Nanobody substitutions against a HigA family addiction module antidote protein

The target is an addiction module antidote protein of the HigA family, from Burkholderiales.

Target sequence: MTPMHNPPHPGAVLSDWLEGLDGITITAFAAHLGVTRATLSRILNGHASITPDIAIRLEEALGASREMWCGMQMAYDLWIAAQKPRKRIEPLARPATAVKKEDTTGA

Starting nanobody, numbered sequentially along the chain: QVQLQESGGGLVQAGGSLRLSCAASGSISSSAVTGWYRQAPGKQREFVAISYGTLTSYAGSVKGRFTISRDNAKNTVYLQMNSLEPEDTAVYYCNVWQGKRSYWGQGTQVTVSA

Predicted complex (target, then binder):
């Protein structure tokens, strides 16, 4: 997966999608999805993640796949996590033995 | 500010193919969400295809027949449409989501005759 630079929160994409559905309210769409208005509002404002459960509901309602919604959320979460100061973690000892095992062909 | 212009629409017989292009006036970010939507007369705008990084997703009615792709170096999004049916007749719109904004093209007409 190619690293994403500053990807949108999927709630912002969803918010724009809802504007294209001409006149649907947060309350009406939440009812349509079978979730509370508060749950949907937090997602749209970027304060809550699109969970797998929500992604499935969005696929049924809007057509874009659950994998698409979850993928957008994962990219956003990875970007946010990567912005924090991080100490480098050394790779565990790399197995040079994979090459050496191929060299022992006395079979 | 990005302006989008669709092209490649036209009249085609059922079973035929068309390739739509969506040229952007500026860079399309590698993290952009790009998509195609369509609207037939008297109907609401309908989702067709969406692309984000290596992920793609399609409406059930076009899955297996349509393919979204993009060339970020050319700032262009594509929709390859195969096995076209009369029900695919619509104005097709390109959409790009980047920089916390949504951009839409003017649309290109696709007409599929029986």
């Amino acid at each position: 997966m190619t690293p994403m630079h500053n990807p949108p929160h999927p709630g912002a994409v969803l918010s724009d999608w809802l504007e294209g559905l001409d006149g649907i309210t947060i309350t009406a769409f939440a009812a349509h999805l079978g979730v509370t208005r508060a749950t949907l509002s937090r997602i749209l404002n970027g304060h809550a993640s699109i969970t797998p459960d929500i992604a499935i509901r969005l696929e049924e309602a809007l057509g874009a796949s659950r994998e698409m919604w979850c993928g957008m959320q994962m990219a956003y979460d990875l970007w946010i996590a990567a912005q924090k100061p991080r100490k480098r973690i050394e790779p565990l000892a790399r197995p040079a033995t994979a090459v050496k095992k191929e060299d022992t062909t006395g079979a | 500010q990005v302006q989008l212009q669709e092209s490649g629409g036209g009249l085609v017989q059922a079973g035929g193919s068309l390739r739509l292009s969506c040229a952007a006036s500026g860079s399309i970010s590698s993290s952009a969400v790009t998509g195609w939507y369509r609207q037939a007369p008297g109907k609401q705008r309908e989702f067709v295809a969406i692309s984000y990084g290596t992920l793609t997703s399609y409406a059930g009615s076009v899955k297996g027949r349509f393919t979204i792709s993009r060339d970020n170096a050319k700032n262009t999004v594509y929709l390859q449409m195969n096995s076209l049916e009369p029900e695919d007749t619509a104005v097709y719109y390109c959409n790009v989501w980047q920089g916390k904004r949504s951009y839409w093209g003017q649309g290109t007409q696709v007409t599929v005759s029986a």

All structures and binding effects described here are predicted by computation, and none is measured in the laboratory.

The first mutant carries Y52I, and its predicted binding stays level with the reference, the best design so far and the parent of each mutant. In CDR2, Y52 lies against target M4, M68, G71, M72 and A75. Isoleucine keeps the methionines but loses G71 and A75. Binder L55 also leaves target M68, while new contacts from binder S31 to target H5 and binder R45 to target G20 may compensate. Y52 stays.

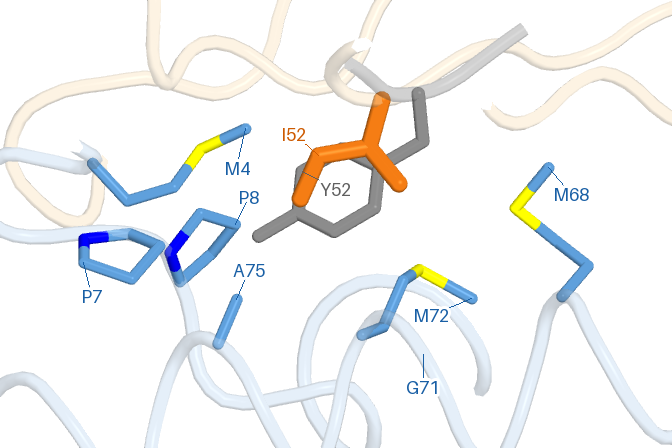
Y52I near target M4, M68, G71, M72 and A75, with the old side chain in gray, the new one in orange and target residues in blue. Dashes in these pictures mark polar contacts in a single prediction; the text follows the consensus of the predictions, so the two can differ.

With S51W, predicted affinity is neither gained nor lost. Serine and tryptophan at this CDR2 position both only graze target M68, so the added bulk seems to find little use. The substitution is not kept.

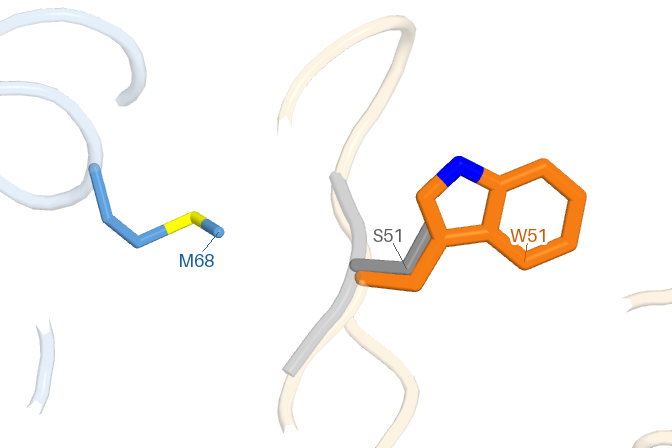
S51W beside target M68.

Relative to the reference, S57A weakens the modelled association. S57, in CDR2, hydrogen bonds to the backbone of target S65 and rests against M68. Alanine touches target A64 and M68 but has no hydroxyl for that bond. Its loss probably outweighs the new hydrogen bonds from binder Q44 and R45. Binder W97 also loses target V13.

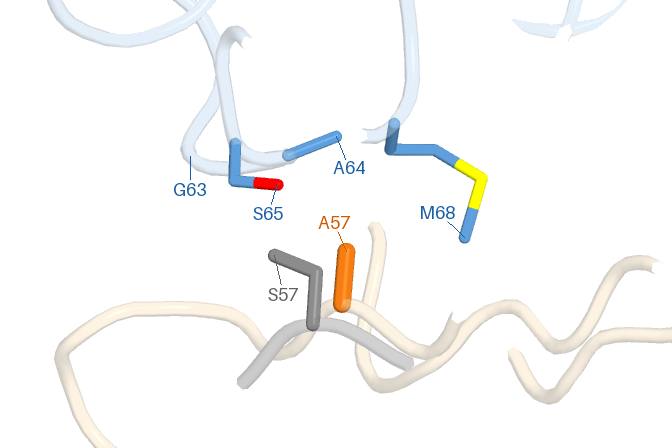
S57A with target G63, A64, S65 and M68.

Predicted binding strength for the S57L mutant is far lower than for the reference. The complex cannot be modelled reliably, so there are no new contacts to read. Leucine cannot reproduce the serine's bond to target S65 and may be too large so close to that loop. S57 stays.

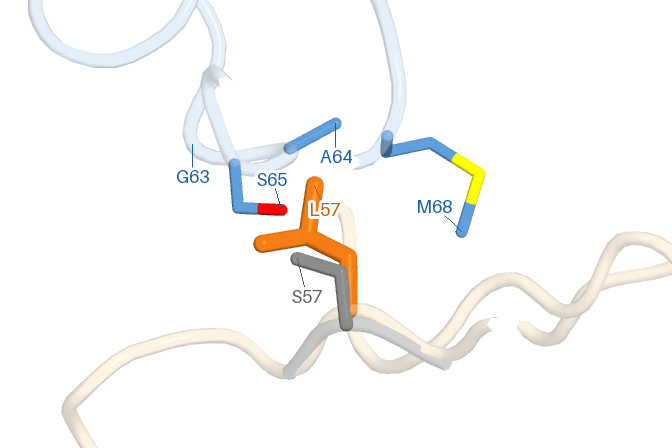
S57L overlaid on the reference pose, with target G63, A64, S65 and M68.

Given L55V, predicted binding drops. L55 of CDR2 leans on target M68, which the shorter valine hardly reaches. The leucine's length appears to suit this hydrophobic contact, and it is retained.

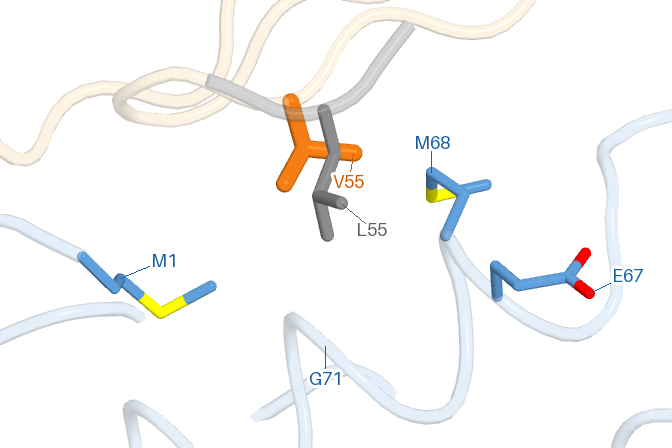
L55V near target E67, M68 and G71.

As a result of W97G, computed affinity is lost. W97, in CDR3, covers A12, V13 and D16 on a target helix, whereas glycine only brushes D16. Binder V33, R45 and S57 pick up contacts, but these apparently cannot replace the buried ring surface.

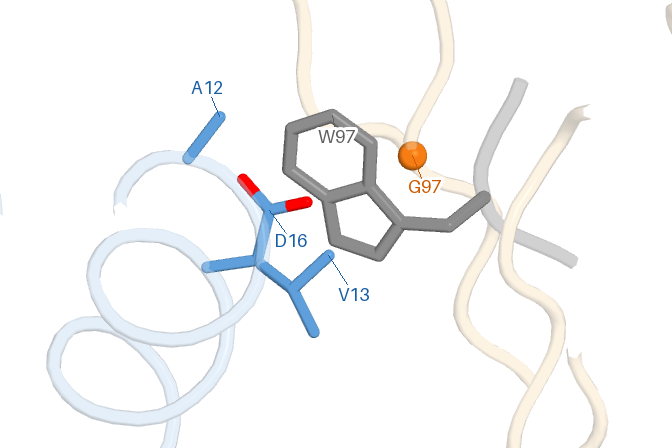
W97G with target A12, V13 and D16.

Compared with the reference, Y52F strengthens the predicted association. Phenylalanine keeps the tyrosine's contacts with target M4, M68, G71, M72 and A75 and adds P7, while binder V33 gains target V13. A ring without the hydroxyl likely sits more comfortably among these nonpolar residues. This mutant becomes the reference.

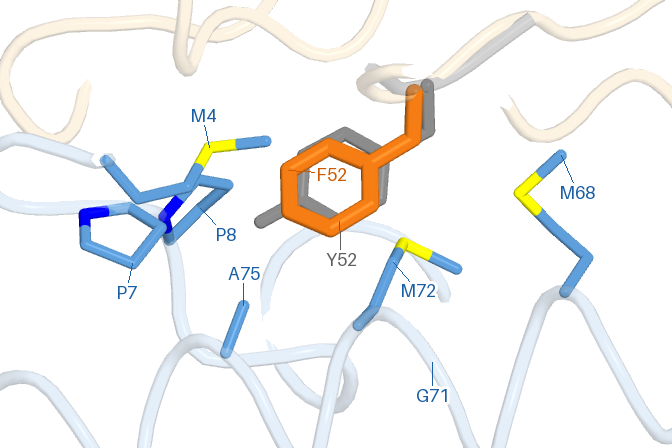
Y52F among target M4, P7, M68, G71, M72 and A75.

Modelled binding strength for the S102V mutant seems level with the new reference. The CDR3 serine hydrogen bonds to target D16, which valine scarcely contacts. Binder R45 forms a salt bridge with D16 instead, possibly offsetting the loss. The substitution is not carried forward.

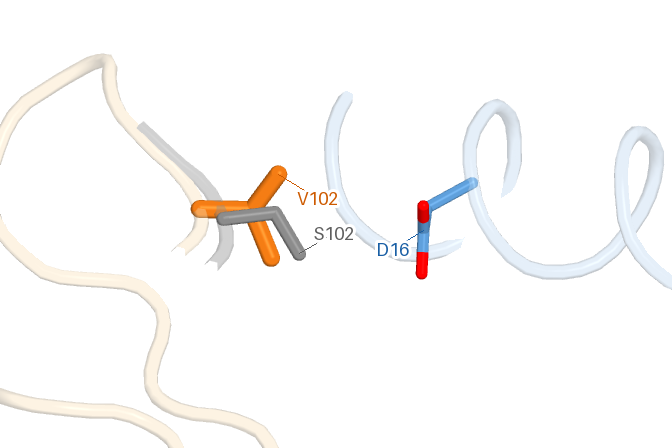
S102V beside target D16.

Given S57L, now on the F52 background, predicted binding drops sharply. Again the mutant has no dependable bound structure. The repeat supports the inference that position 57 needs a small side chain able to bond to the backbone of target S65.

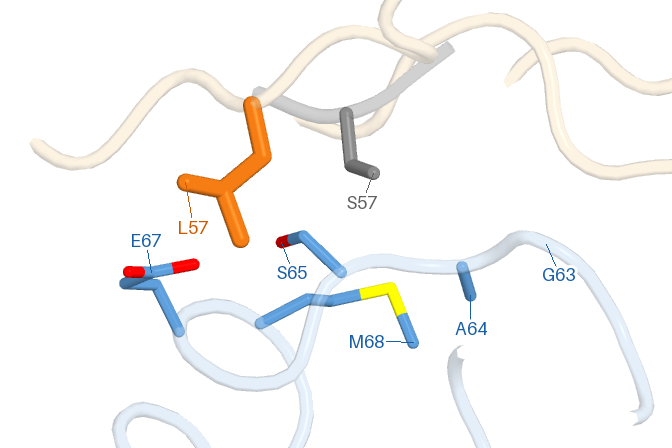
S57L with target G63, A64, S65, E67 and M68.

With S29K, there is no expected gain or loss of affinity. Neither serine nor lysine at this CDR1 position makes lasting contact with the target, so the new charge presumably has no partner. S29 stays.

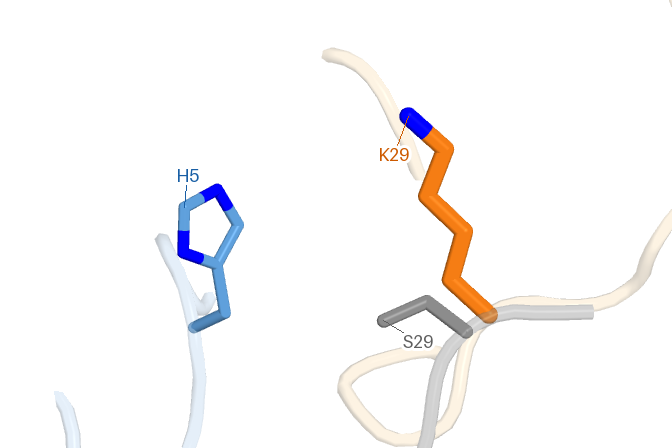
S29K shown with target H5.

Relative to the reference, S102N weakens the computed association. Asparagine hydrogen bonds to target D16 just as serine does, so the contacts do not explain the decline. Since valine is tolerated without that bond, the bond alone seems a poor guide at this position.

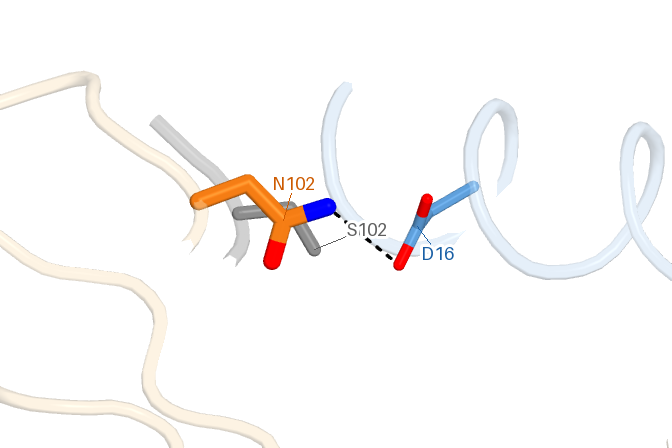
S102N beside target D16.

Predicted binding strength for the F52S mutant is lower than for the reference. The phenyl ring spans from M4 and P7 in the target's N-terminal loop to the helix bearing M68, G71, M72 and A75. Serine keeps only M72, probably leaving most of this hydrophobic site unfilled.

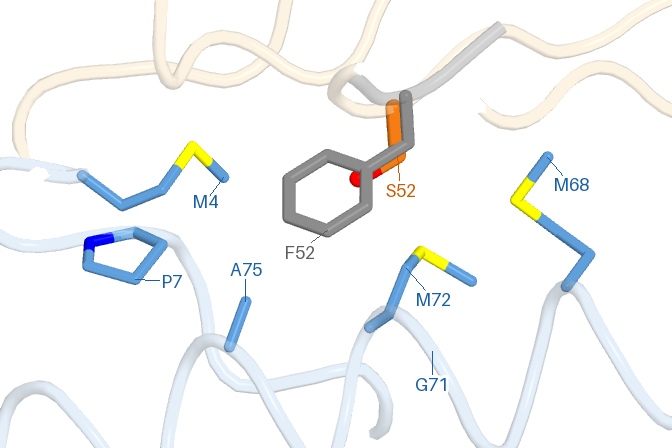
F52S among target M4, P7, M68, G71, M72 and A75.

Given L55Y, modelled binding falls. Tyrosine keeps the leucine's contact with target M68 and extends to E67 and G71, so lost contacts are not the explanation. With valine also unfavorable, the site may prefer the particular size and shape of leucine, which stays.

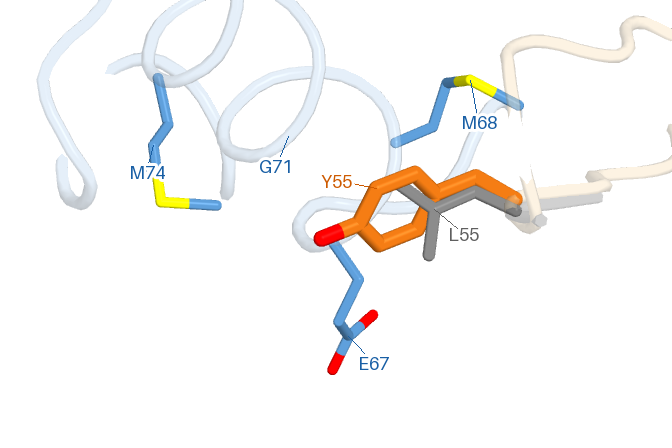
L55Y near target E67, M68, G71 and M74.

As a result of I50Y, much predicted affinity is lost. I50, in CDR2, sits against target M68. Tyrosine reaches V13, W17 and A64 as well, but a hydrogen bond from framework Y37 of the binder to target W17 disappears. The larger, more polar side chain plausibly crowds the center of the interface.

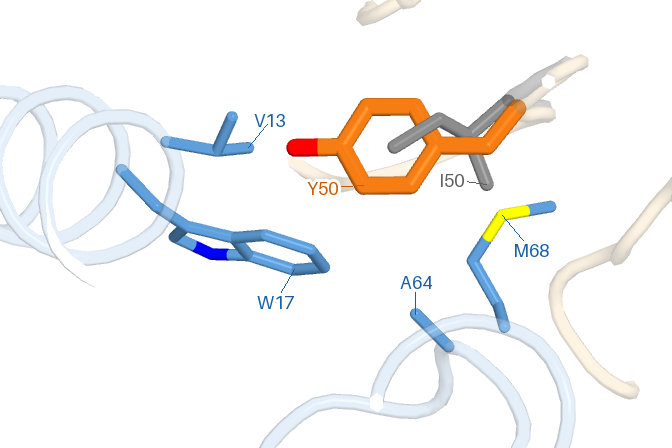
I50Y with target V13, W17, A64 and M68.

Compared with the reference, V33A leaves the predicted association about the same. The CDR1 valine contacts target P8, V13 and M72, and alanine only skims them, which suggests these contacts contribute little. V33 stays.

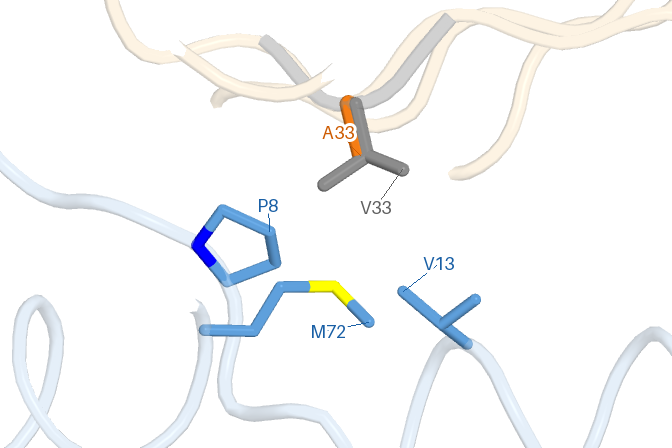
V33A near target P8, V13 and M72.

Computed binding strength for the F52V mutant is far lower than for the reference. Valine holds only target M4 and M68, giving up P7, G71, M72 and A75. Binder S31 also loses target P7, and binder V33 loses V13. Valine is probably too short to fill the site, and the loosening of CDR1 may be why it fares worse than serine.

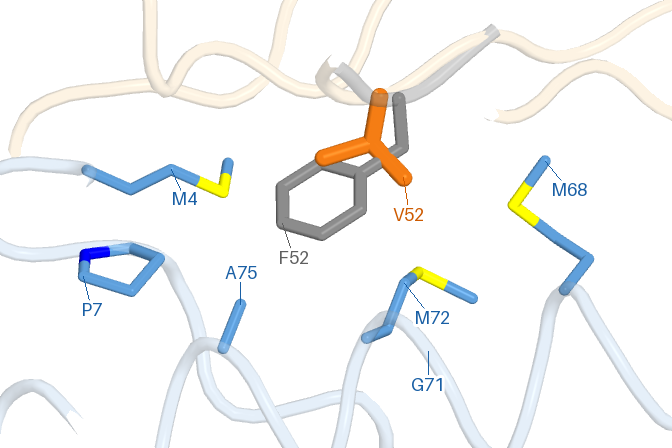
F52V among target M4, P7, M68, G71, M72 and A75.

Given W97F, predicted binding rises. Phenylalanine preserves the tryptophan's contacts with target A12, V13 and D16 and adds P8. The gain comes even though binder V33 leaves target M72 and binder Y37 loses its hydrogen bond to W17. The smaller ring may fit better between the target's loop and helix. This mutant, with F52 and F97, becomes the reference.

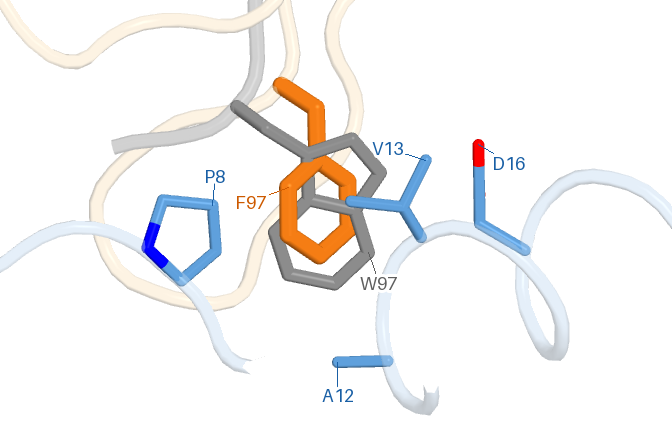
W97F with target P8, A12, V13 and D16.

With F52N, modelled affinity is lost. In this reference, F52 contacts target M4, P7, G71, M72 and A75, and asparagine retains only M4. Binder V33 and S102 gain contacts, but a short polar amide seems a poor match for this nonpolar site. F52 stays.

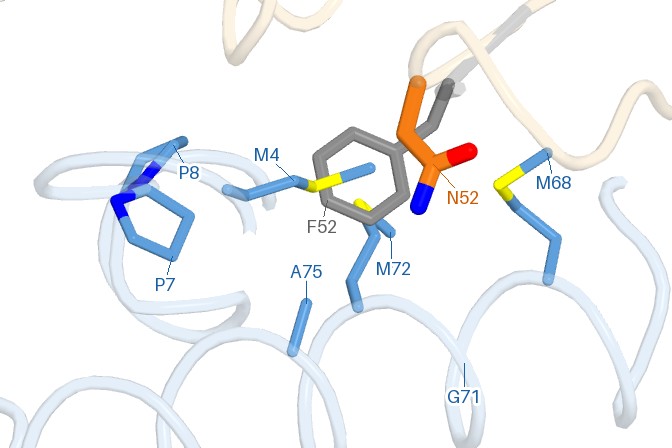
F52N among target M4, P7, P8, G71, M72 and A75.

The best design overall carries Y52F and W97F. It is predicted to bind far more strongly than the starting nanobody, and its interface is modelled with confidence.

Final sequence: QVQLQESGGGLVQAGGSLRLSCAASGSISSSAVTGWYRQAPGKQREFVAISFGTLTSYAGSVKGRFTISRDNAKNTVYLQMNSLEPEDTAVYYCNVFQGKRSYWGQGTQVTVSA

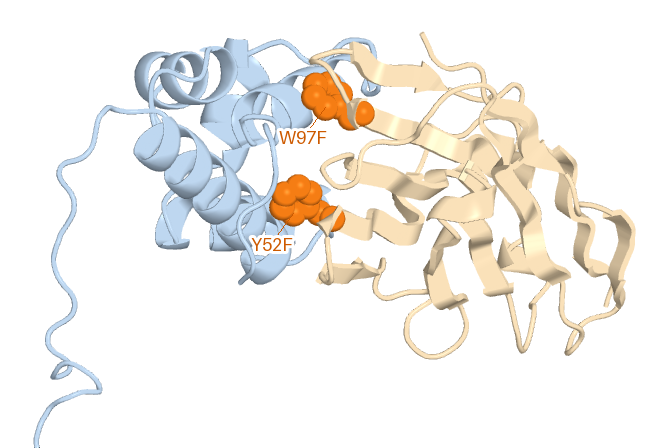
The final complex, with the target in pale blue, the binder in pale orange and the substituted side chains F52 and F97 as orange spheres.

For this target, the predictions favor phenyl rings at binder positions 52 and 97. F52 fills the site formed by target M4, P7, G71, M72 and A75, where tyrosine and isoleucine do less well and serine, asparagine and valine are best avoided. F97 covers target P8, A12, V13 and D16, and is preferred to both tryptophan and glycine.

Around target M68, the predictions favor the aliphatic I50 and L55, together with a small S57 that hydrogen bonds to the backbone of target S65. They argue against tyrosine at 50 or 55, valine at 55, and alanine or especially leucine at 57, so touching more of the target is no guarantee of improvement. Binder S31 against target M4, H5 and P7, and framework Y37 and F47 against target W17, also support the modelled interface, though none is tested by substitution. Positions 29, 33 and 51 tolerate the changes tried, and position 102 accepts serine or valine better than asparagine.